# Minibinder mutations against a Hemiselmis globin

The target is a globin from Hemiselmis.

Target sequence: MQYMKEQAEARSGVGSEEAHNVAHLYEKVGEPAFRELSRVFYDKVYGDEEWFKDIFKGKDKESAIQNQCEFFMQRMGGPSLYTDRKGNHTLISRHKGWRVDPPAAERWLVLMQQSLDEVQSIDAESKEQMSKFFKYTAHLLVASKEVMKKKKDEQPAEVQPSGKDIILEGPS

Starting minibinder: MEDLIDEVMEILEELSEELGIDPEDIEEAIEKIKKSENYEEIYEEFEEVLLNFLRAFFFFDDDD

This is the structural model for those sequences.
């Protein structure tokens, strides 16, 4: 855990305590500003380069906007709209691929920062607090994925591959 | 193997706090990890929860 926090701080340039000063923002900024931010963000995503836009291929844009703004509102002191709507278990394990790597996370942050810069209904102090949270959290999540991958690769294989390259041509 | 379980649970609890996700919302996954009988089961549950956290923060990946 300490390693992931150190990586997040190093990559984001933001301390963990600074990144978490966001619990007041829903009340300060208001729901319409969160919805505007997520709309501006997804307008940019769907107009972006093919490689990044393809990550979101097949997703309903309006659902994505709703999910993101409700998640951020909930994280920043708002009502539990995201978790109440999604439920605990229904969304886990349907897809196995990871589509977020360091280049995708960096692009995500670029577009989100541009979106923050465009939303005039959010004051500069609140924009800075949101930006710090986004940067730190994005890098923390990427570092967590790296830690999981590294640990999985370092574990001894308790189950040997049954398809190993030993071919026995037996009479059976 | 208990060392890995403890470490994974610490990571997931910290990430859930970071994302503002109630620990009760991942309790079933935590129980599966605690009852795991091999490293592969631990990593499968860890990966699924982590994927869900990444989806929640970065993008909507599922159709409901």
């Amino acid at each position: 855990m300490q390693y992931m926090k150190e990586q997040a701080e190093a990559r984001s340039g933001v301390g963990s305590e600074e990144a978490h000063n966001v619990a007041h923002l829903y009340e300060k900024v208001g729901e319409p500003a969160f919805r505007e931010l997520s709309r501006v963000f997804y307008d940019k995503v769907y107009g972006d380069e093919e490689w990044f836009k393809d990550i979101f291929k097949g997703k309903d844009k309006e659902s994505a906007i709703q999910n993101q703004c409700e998640f951020f509102m909930q994280r920043m002191g708002g009502p539990s709209l995201y978790t109440d709507r999604k439920g605990n278990h229904t969304l886990i394990s349907r897809h196995k691929g990871w589509r977020v790597d360091p280049p995708a996370a960096e692009r995500w942050l670029v577009l989100m920062q541009q979106s923050l810069d465009e939303v005039q209904s959010i004051d500069a102090e609140s924009k800075e607090q949101m930006s710090k949270f986004f940067k730190y959290t994005a890098h923390l999540l990427v570092a967590s994925k790296e830690v999981m991958k590294k640990k999985k690769d370092e574990q001894p294989a308790e189950v040997q591959p049954s398809g190993k390259d030993i071919i026995l041509e037996g009479p059976s | 193997m208990e060392d890995l379980i403890d470490e994974v649970m610490e990571i997931l609890e910290e990430l859930s706090e970071e994302l503002g996700i109630d620990p009760e919302d991942i309790e079933e996954a935590i129980e599966k990890i605690k009852k795991s009988e091999n490293y592969e089961e631990i990593y499968e549950e860890f990966e699924e929860v982590l994927l869900n956290f990444l989806r929640a923060f970065f993008f909507f990946d599922d159709d409901d």

All structures and effects on binding described here are computed, and none has been measured.

## 1. Arg55Asp and Phe57Leu

Mutating the binder with Arg55Asp and Phe57Leu makes the modelled interaction much weaker, so the starting design remains the template. Both sit in binder helix 3. Phe57 fills a largely hydrophobic target pocket, and leucine keeps Thr137, Ala138 and Leu141 there but loses the aromatic Phe72, Trp108, Phe133 and Phe134. Asp55 also gives up arginine's hydrogen bonds to the target backbone at Leu91 and His95. Either loss could matter.

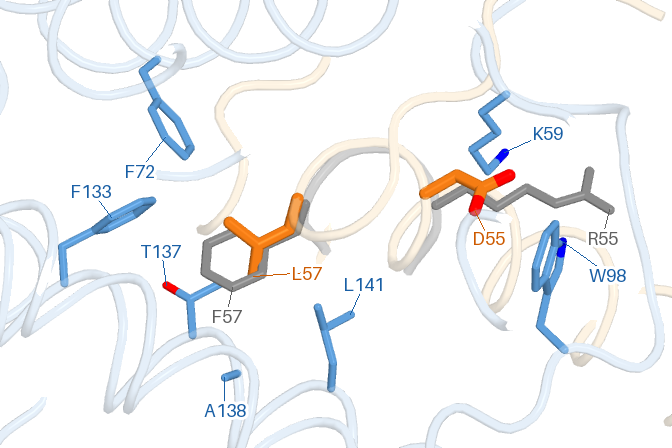
Phe57Leu and Arg55Asp, with old side chains gray, new ones orange and target residues, including Phe72, Trp98 and Leu141, blue. The close-ups each come from a single predicted structure, whose polar contacts are dashed; a bond that most other predictions lack is treated as absent in the text.

## 2. Leu50Lys and Phe57Leu

Leu50Lys with Phe57Leu is strongly disfavored by the calculation, which finds no reliable placement for the binder. In the template, Leu50 of helix 3 rests against target Ser144, Lys145 and Met148. A lysine there may be repelled by Lys145, compounding the loss of the ring at 57.

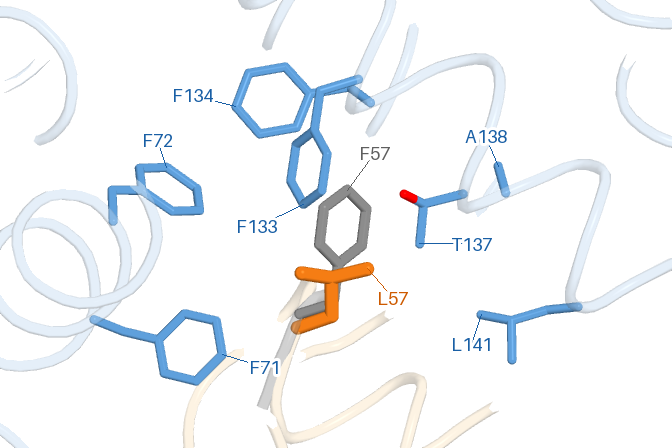
Phe57Leu among target Phe72, Phe133, Phe134 and Leu141.

## 3. Phe46Glu and Phe58Met

The pair Phe46Glu and Phe58Met scores far below the template, again without a dependable bound structure. Phe46 normally covers target Met148, while Phe58 sits among target Val100, Ala105, Trp108, Ala138 and Leu141. A charge on the first nonpolar surface and a flexible chain in the second are both plausible causes.

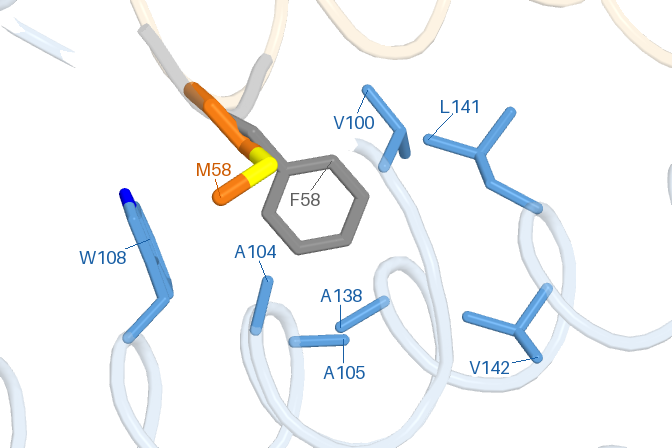
Phe58Met near target Val100, Trp108 and Leu141.

## 4. Glu17Asp and Leu54Val

Glu17Asp and Leu54Val are predicted to be harmless but bring no gain, and the template stays. Either acid at 17, in helix 1, only grazes target Arg75. Valine at 54 exchanges target Leu141 and Lys145 for Trp98 and Val100, so one greasy contact may simply replace another.

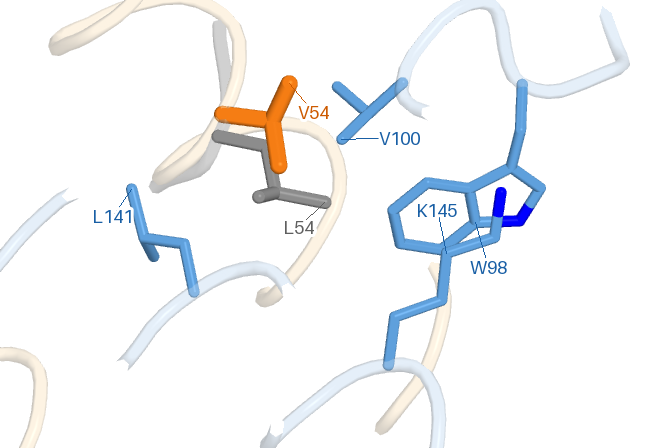
Leu54Val with target Trp98, Val100, Leu141 and Lys145.

## 5. Tyr43Phe and Phe59Met

With Tyr43Phe and Phe59Met the modelled interaction gets stronger, and this design becomes the template. Phe43 loses tyrosine's hydrogen bond to the backbone of target Lys151 but still lies against Lys151, Lys152 and Gln155. At the end of helix 3, residue 59 moves from target Ile55, Phe56 and Val100 to Asn67, Gln68 and Phe71, and binder Phe57 also reaches Phe71. Methionine's flexibility may allow a better fit, though neither mutation is tested alone.

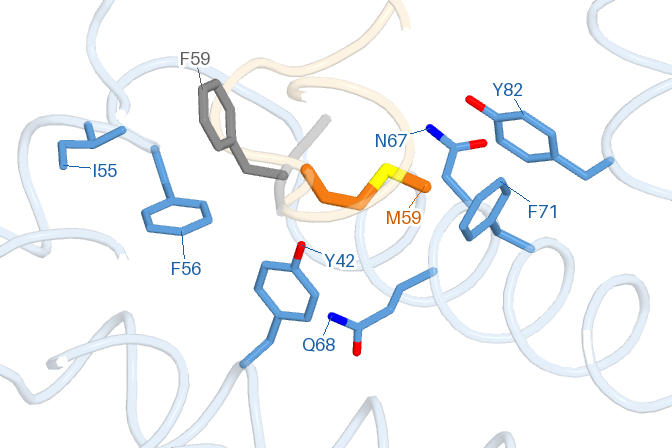
Phe59Met with target Ile55, Phe56, Asn67, Gln68 and Phe71.

## 6. Glu47Ser and Phe58Val

Glu47Ser and Phe58Val are predicted to be very harmful. Ser47 no longer reaches target Met148. Val58 retains only Trp108 from the phenylalanine's pocket and loses the backbone hydrogen bond to it. The binder shifts, and its Glu14 and Glu48 lose salt bridges to target Lys5 and Arg94. Valine is probably too small to anchor the helix.

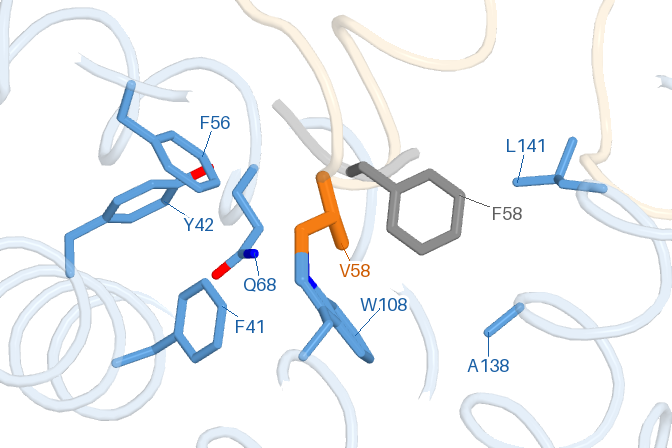
Phe58Val near target Trp108, Ala138 and Leu141.

## 7. Ile21Ala and Leu54Glu

The calculation disfavors Ile21Ala with Leu54Glu. Shortening residue 21, in the loop after helix 1, removes its contact with target Phe71. Glu54 gains a salt bridge to target Lys145 but remains against Val100 and Leu141. Since valine is tolerated at 54, the cost may come from placing a charge on nonpolar residues, or from the lost isoleucine.

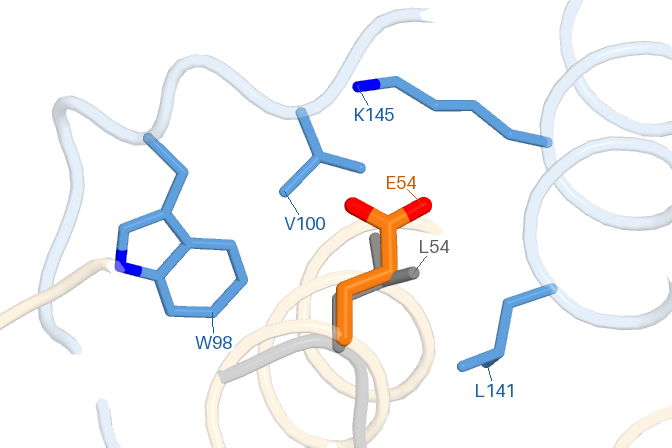
Leu54Glu beside target Val100, Leu141 and Lys145.

## 8. Glu10Leu and Asp62Asn

Glu10Leu and Asp62Asn leave the modelled interaction about the same and are not kept. Residue 10, in helix 1, hardly meets target Met1 in either form. In the binder's tail, Asn62 forms hydrogen bonds with target Asn67 and Lys86, where aspartate has no stable partner. These probably exposed bonds may add little, and the salt bridge from binder Glu48 to target Arg94 is lost.

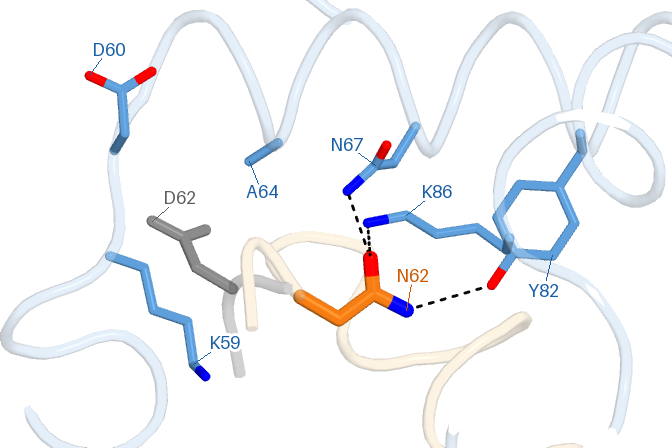
Asp62Asn near target Asn67 and Lys86.

## 9. Arg55Lys and Phe58Trp

Combining Arg55Lys with Phe58Trp weakens the modelled interaction sharply. Arg55 only brushes target Ser93 in this template, whereas lysine lies against Ile92 and Trp98. Trp58 keeps all of phenylalanine's contacts and adds target Val142. Apart from another loss of the Glu48 salt bridge, the contacts do not explain the drop, though the larger ring may crowd the pocket.

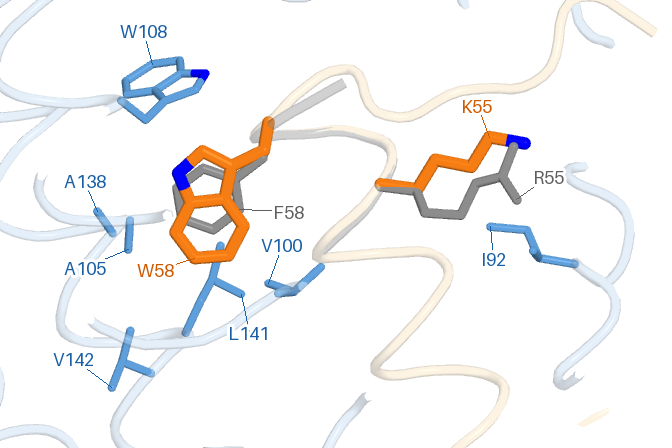
Phe58Trp and Arg55Lys with target Ile92, Trp108 and Val142.

## 10. Ile11Leu and Asp62Lys

Ile11Leu with Asp62Lys scores below the template. Leu11, in helix 1, keeps target Met4 and adds Met1. Lys62 comes just within reach of target Gly58 and Lys59. Repulsion between the lysines is possible, but the contacts offer no clear cause.

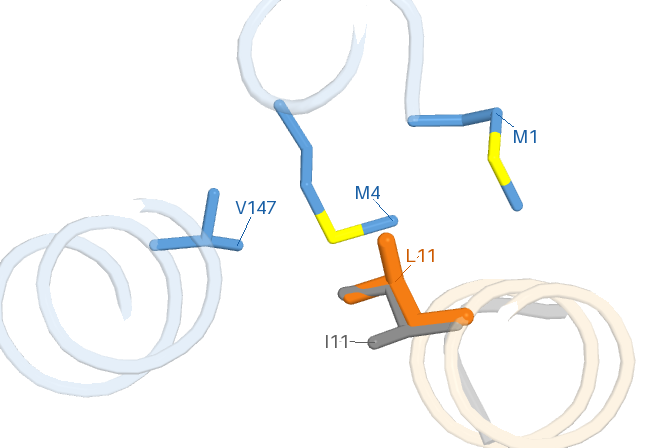
Ile11Leu beside target Met1 and Met4.

## 11. Glu47Gln and Phe57Asn

For Glu47Gln and Phe57Asn the prediction is far less favorable, and the binder cannot be placed with confidence. Glutamine is a mild change beside target Met148. Asparagine, however, offers a small polar amide to the aromatic pocket that holds Phe57, making it the likelier cause.

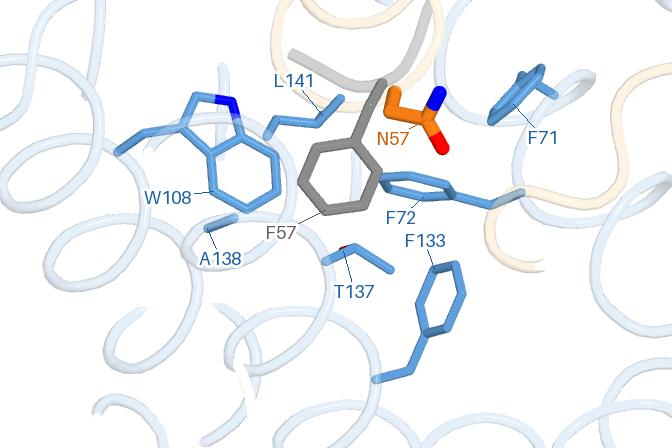
Phe57Asn among target Phe71, Phe72, Trp108 and Phe133.

## 12. Phe46Val and Glu47Phe

Phe46Val and Glu47Phe score level with the template, which is retained. Val46 still touches target Met148, and Phe47 extends from Met148 to Lys149 and Lys152. Binder Val8 and Ile11 also close in on Met148. This patch seems to accept different arrangements of nonpolar side chains.

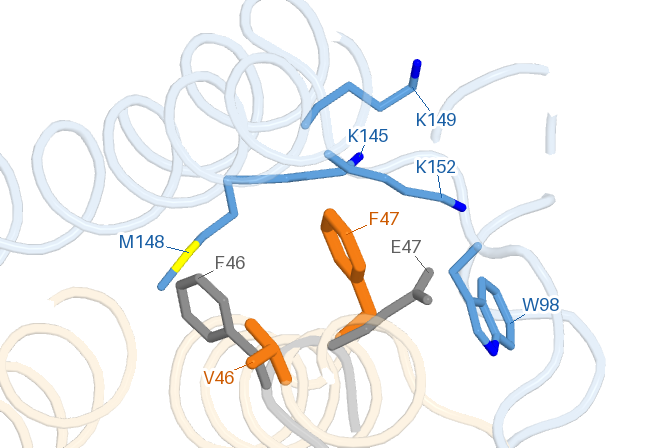
Phe46Val and Glu47Phe near target Met148, Lys149 and Lys152.

## 13. Glu18Tyr and Leu50Val

The modelled interaction gets weaker with Glu18Tyr and Leu50Val. Tyr18, in helix 1, keeps most of glutamate's contacts and adds target Phe133, but loses the hydrogen bond to His20. Val50 holds only Met148, giving up Ser144 and Lys145. Binder Leu15 and Leu19 also lose target Ser144 and Leu141, suggesting a looser fit along this target helix.

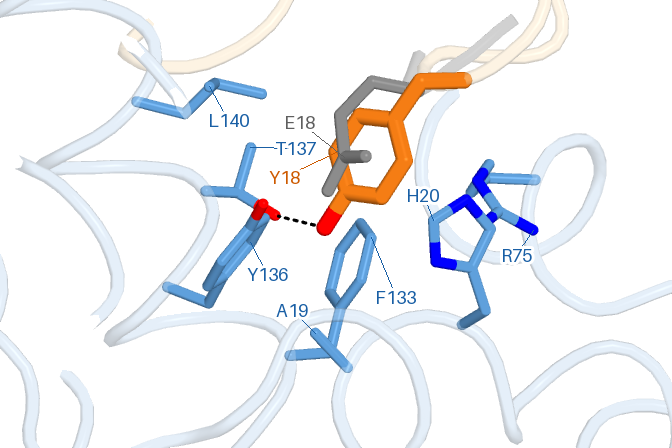
Glu18Tyr with target His20, Phe133, Tyr136 and Thr137.

## 14. Leu15Tyr and Leu19Phe

Leu15Tyr together with Leu19Phe is heavily disfavored by the calculation. Tyr15 gains a hydrogen bond to target His20 but leaves Ser144, while Phe19 keeps target Phe71 but leaves Leu141. The binder moves, and its Glu18 loses contacts with target Tyr136, Thr137 and Leu140. The paired rings appear too bulky for this face of helix 1.

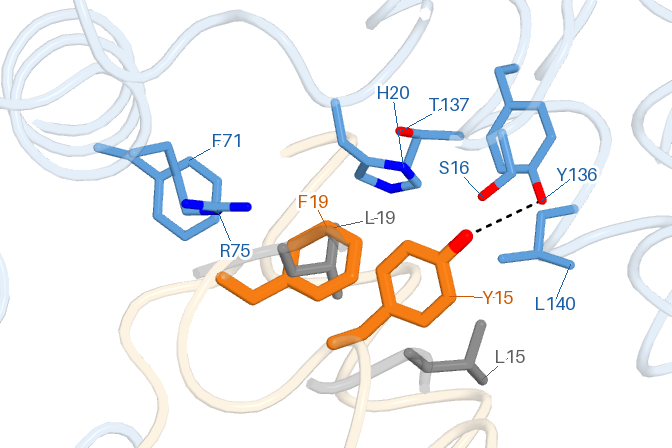
Leu15Tyr and Leu19Phe near target His20, Phe71 and Leu140.

## 15. Ala56Ile and Asp62Pro

Ala56Ile and Asp62Pro are predicted to be helpful and enter the template. Ile56, in helix 3, meets the same target residues as alanine, Phe71 and Tyr82, with more nonpolar surface. Pro62 rests on target His95 and Trp98, giving a previously unattached position a contact and perhaps stiffening the tail. Either could outweigh the contacts that binder Leu19 and Phe57 lose with target Leu141 and Phe71.

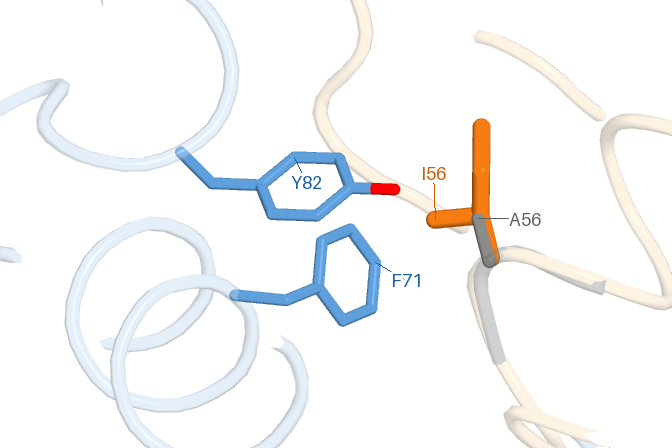
Ala56Ile against target Phe71 and Tyr82.

## 16. Phe43Tyr and Arg55His

Phe43Tyr with Arg55His scores below the new template. The restored tyrosine hydrogen-bonds to target Gln155 and the backbone of Lys151, while residue 55 moves from target His95 to Trp98. As in step 5, the design with Phe43 is preferred despite lacking these bonds, although losing the arginine could equally explain the result.

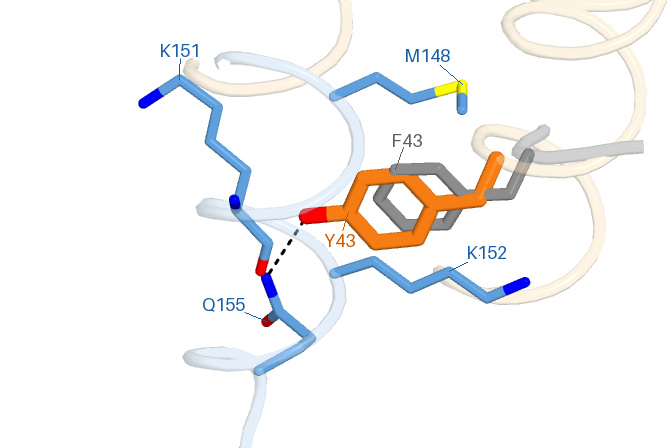
Phe43Tyr beside target Lys151, Lys152 and Gln155.

## 17. Glu18Met and Phe60Gly

The calculation favors Glu18Met with Phe60Gly, and both are carried forward. Met18 drops glutamate's hydrogen bonds to target His20 and Thr137, keeps the backbone bond to Arg75, and adds Ala19 and Phe133. A flexible nonpolar chain may suit this site better than an acid or a rigid ring. Gly60, just past helix 3, surrenders phenylalanine's extensive contacts, including target Ile55, Phe56 and Trp108. The binder shifts, perhaps freed to settle differently, so the gain cannot be assigned to one mutation.

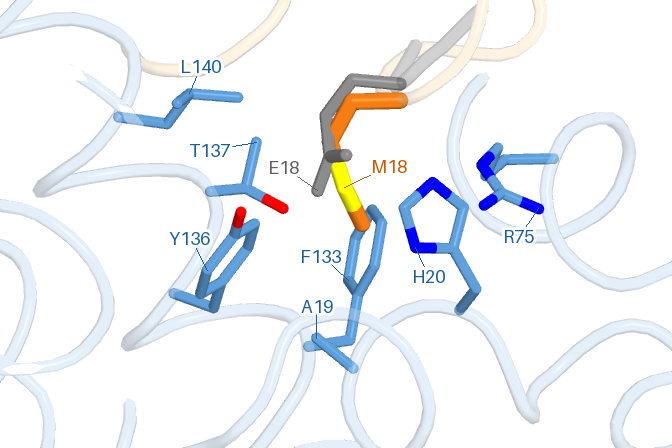
Glu18Met with target Ala19, His20, Phe133 and Tyr136.

## Final design and target preferences

The best design comes from step 17. It carries Glu18Met, Tyr43Phe, Ala56Ile, Phe59Met, Phe60Gly and Asp62Pro, and scores far above the start, with a confidently predicted interface.

Final sequence: MEDLIDEVMEILEELSEMLGIDPEDIEEAIEKIKKSENYEEIFEEFEEVLLNFLRIFFMGDPDD

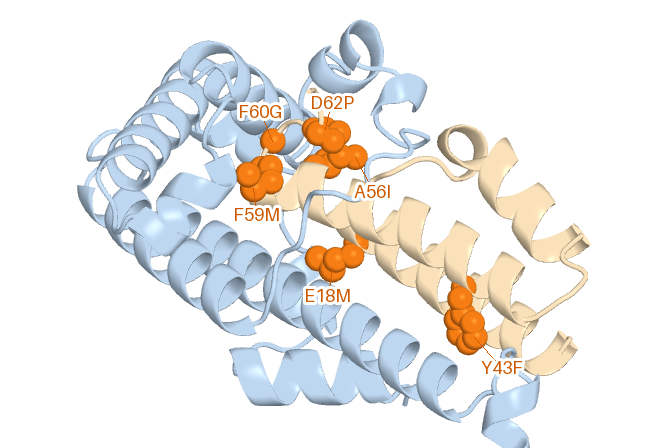
The final complex, with the target pale blue, the binder pale orange and side chains that differ from the start as orange spheres.

Because mutations come in pairs, preferences at single positions are inferences. The predictions most consistently favor phenylalanine at binder positions 57 and 58, filling the hydrophobic cavity around target Trp108, Ala138 and Leu141. Every design that replaces either ring, with something smaller, larger or polar, scores far lower.

Around these anchors, the predictions favor nonpolar side chains of moderate size. On helix 1, Leu15, Met18 and Leu19 cover target Leu140, Tyr136 and Phe71. On helix 3, Leu50 meets target Lys145, leucine or valine suits 54, Ile56 lies against target Phe71 and Tyr82, and Met59 finishes beside target Ile55, Phe56 and Trp98. Phe43 and a nonpolar residue at 46 cover target Met148. Arginine is best retained at 55, and the tail does well with Gly60 and Pro62, although the proline's contacts do not persist in the final model.

The calculations argue against charges at binder positions 46, 50 and 54, and against aromatic rings at both 15 and 19. Added hydrogen bonds and salt bridges do not by themselves bring a predicted gain, and this target appears to reward well-fitted hydrophobic packing more.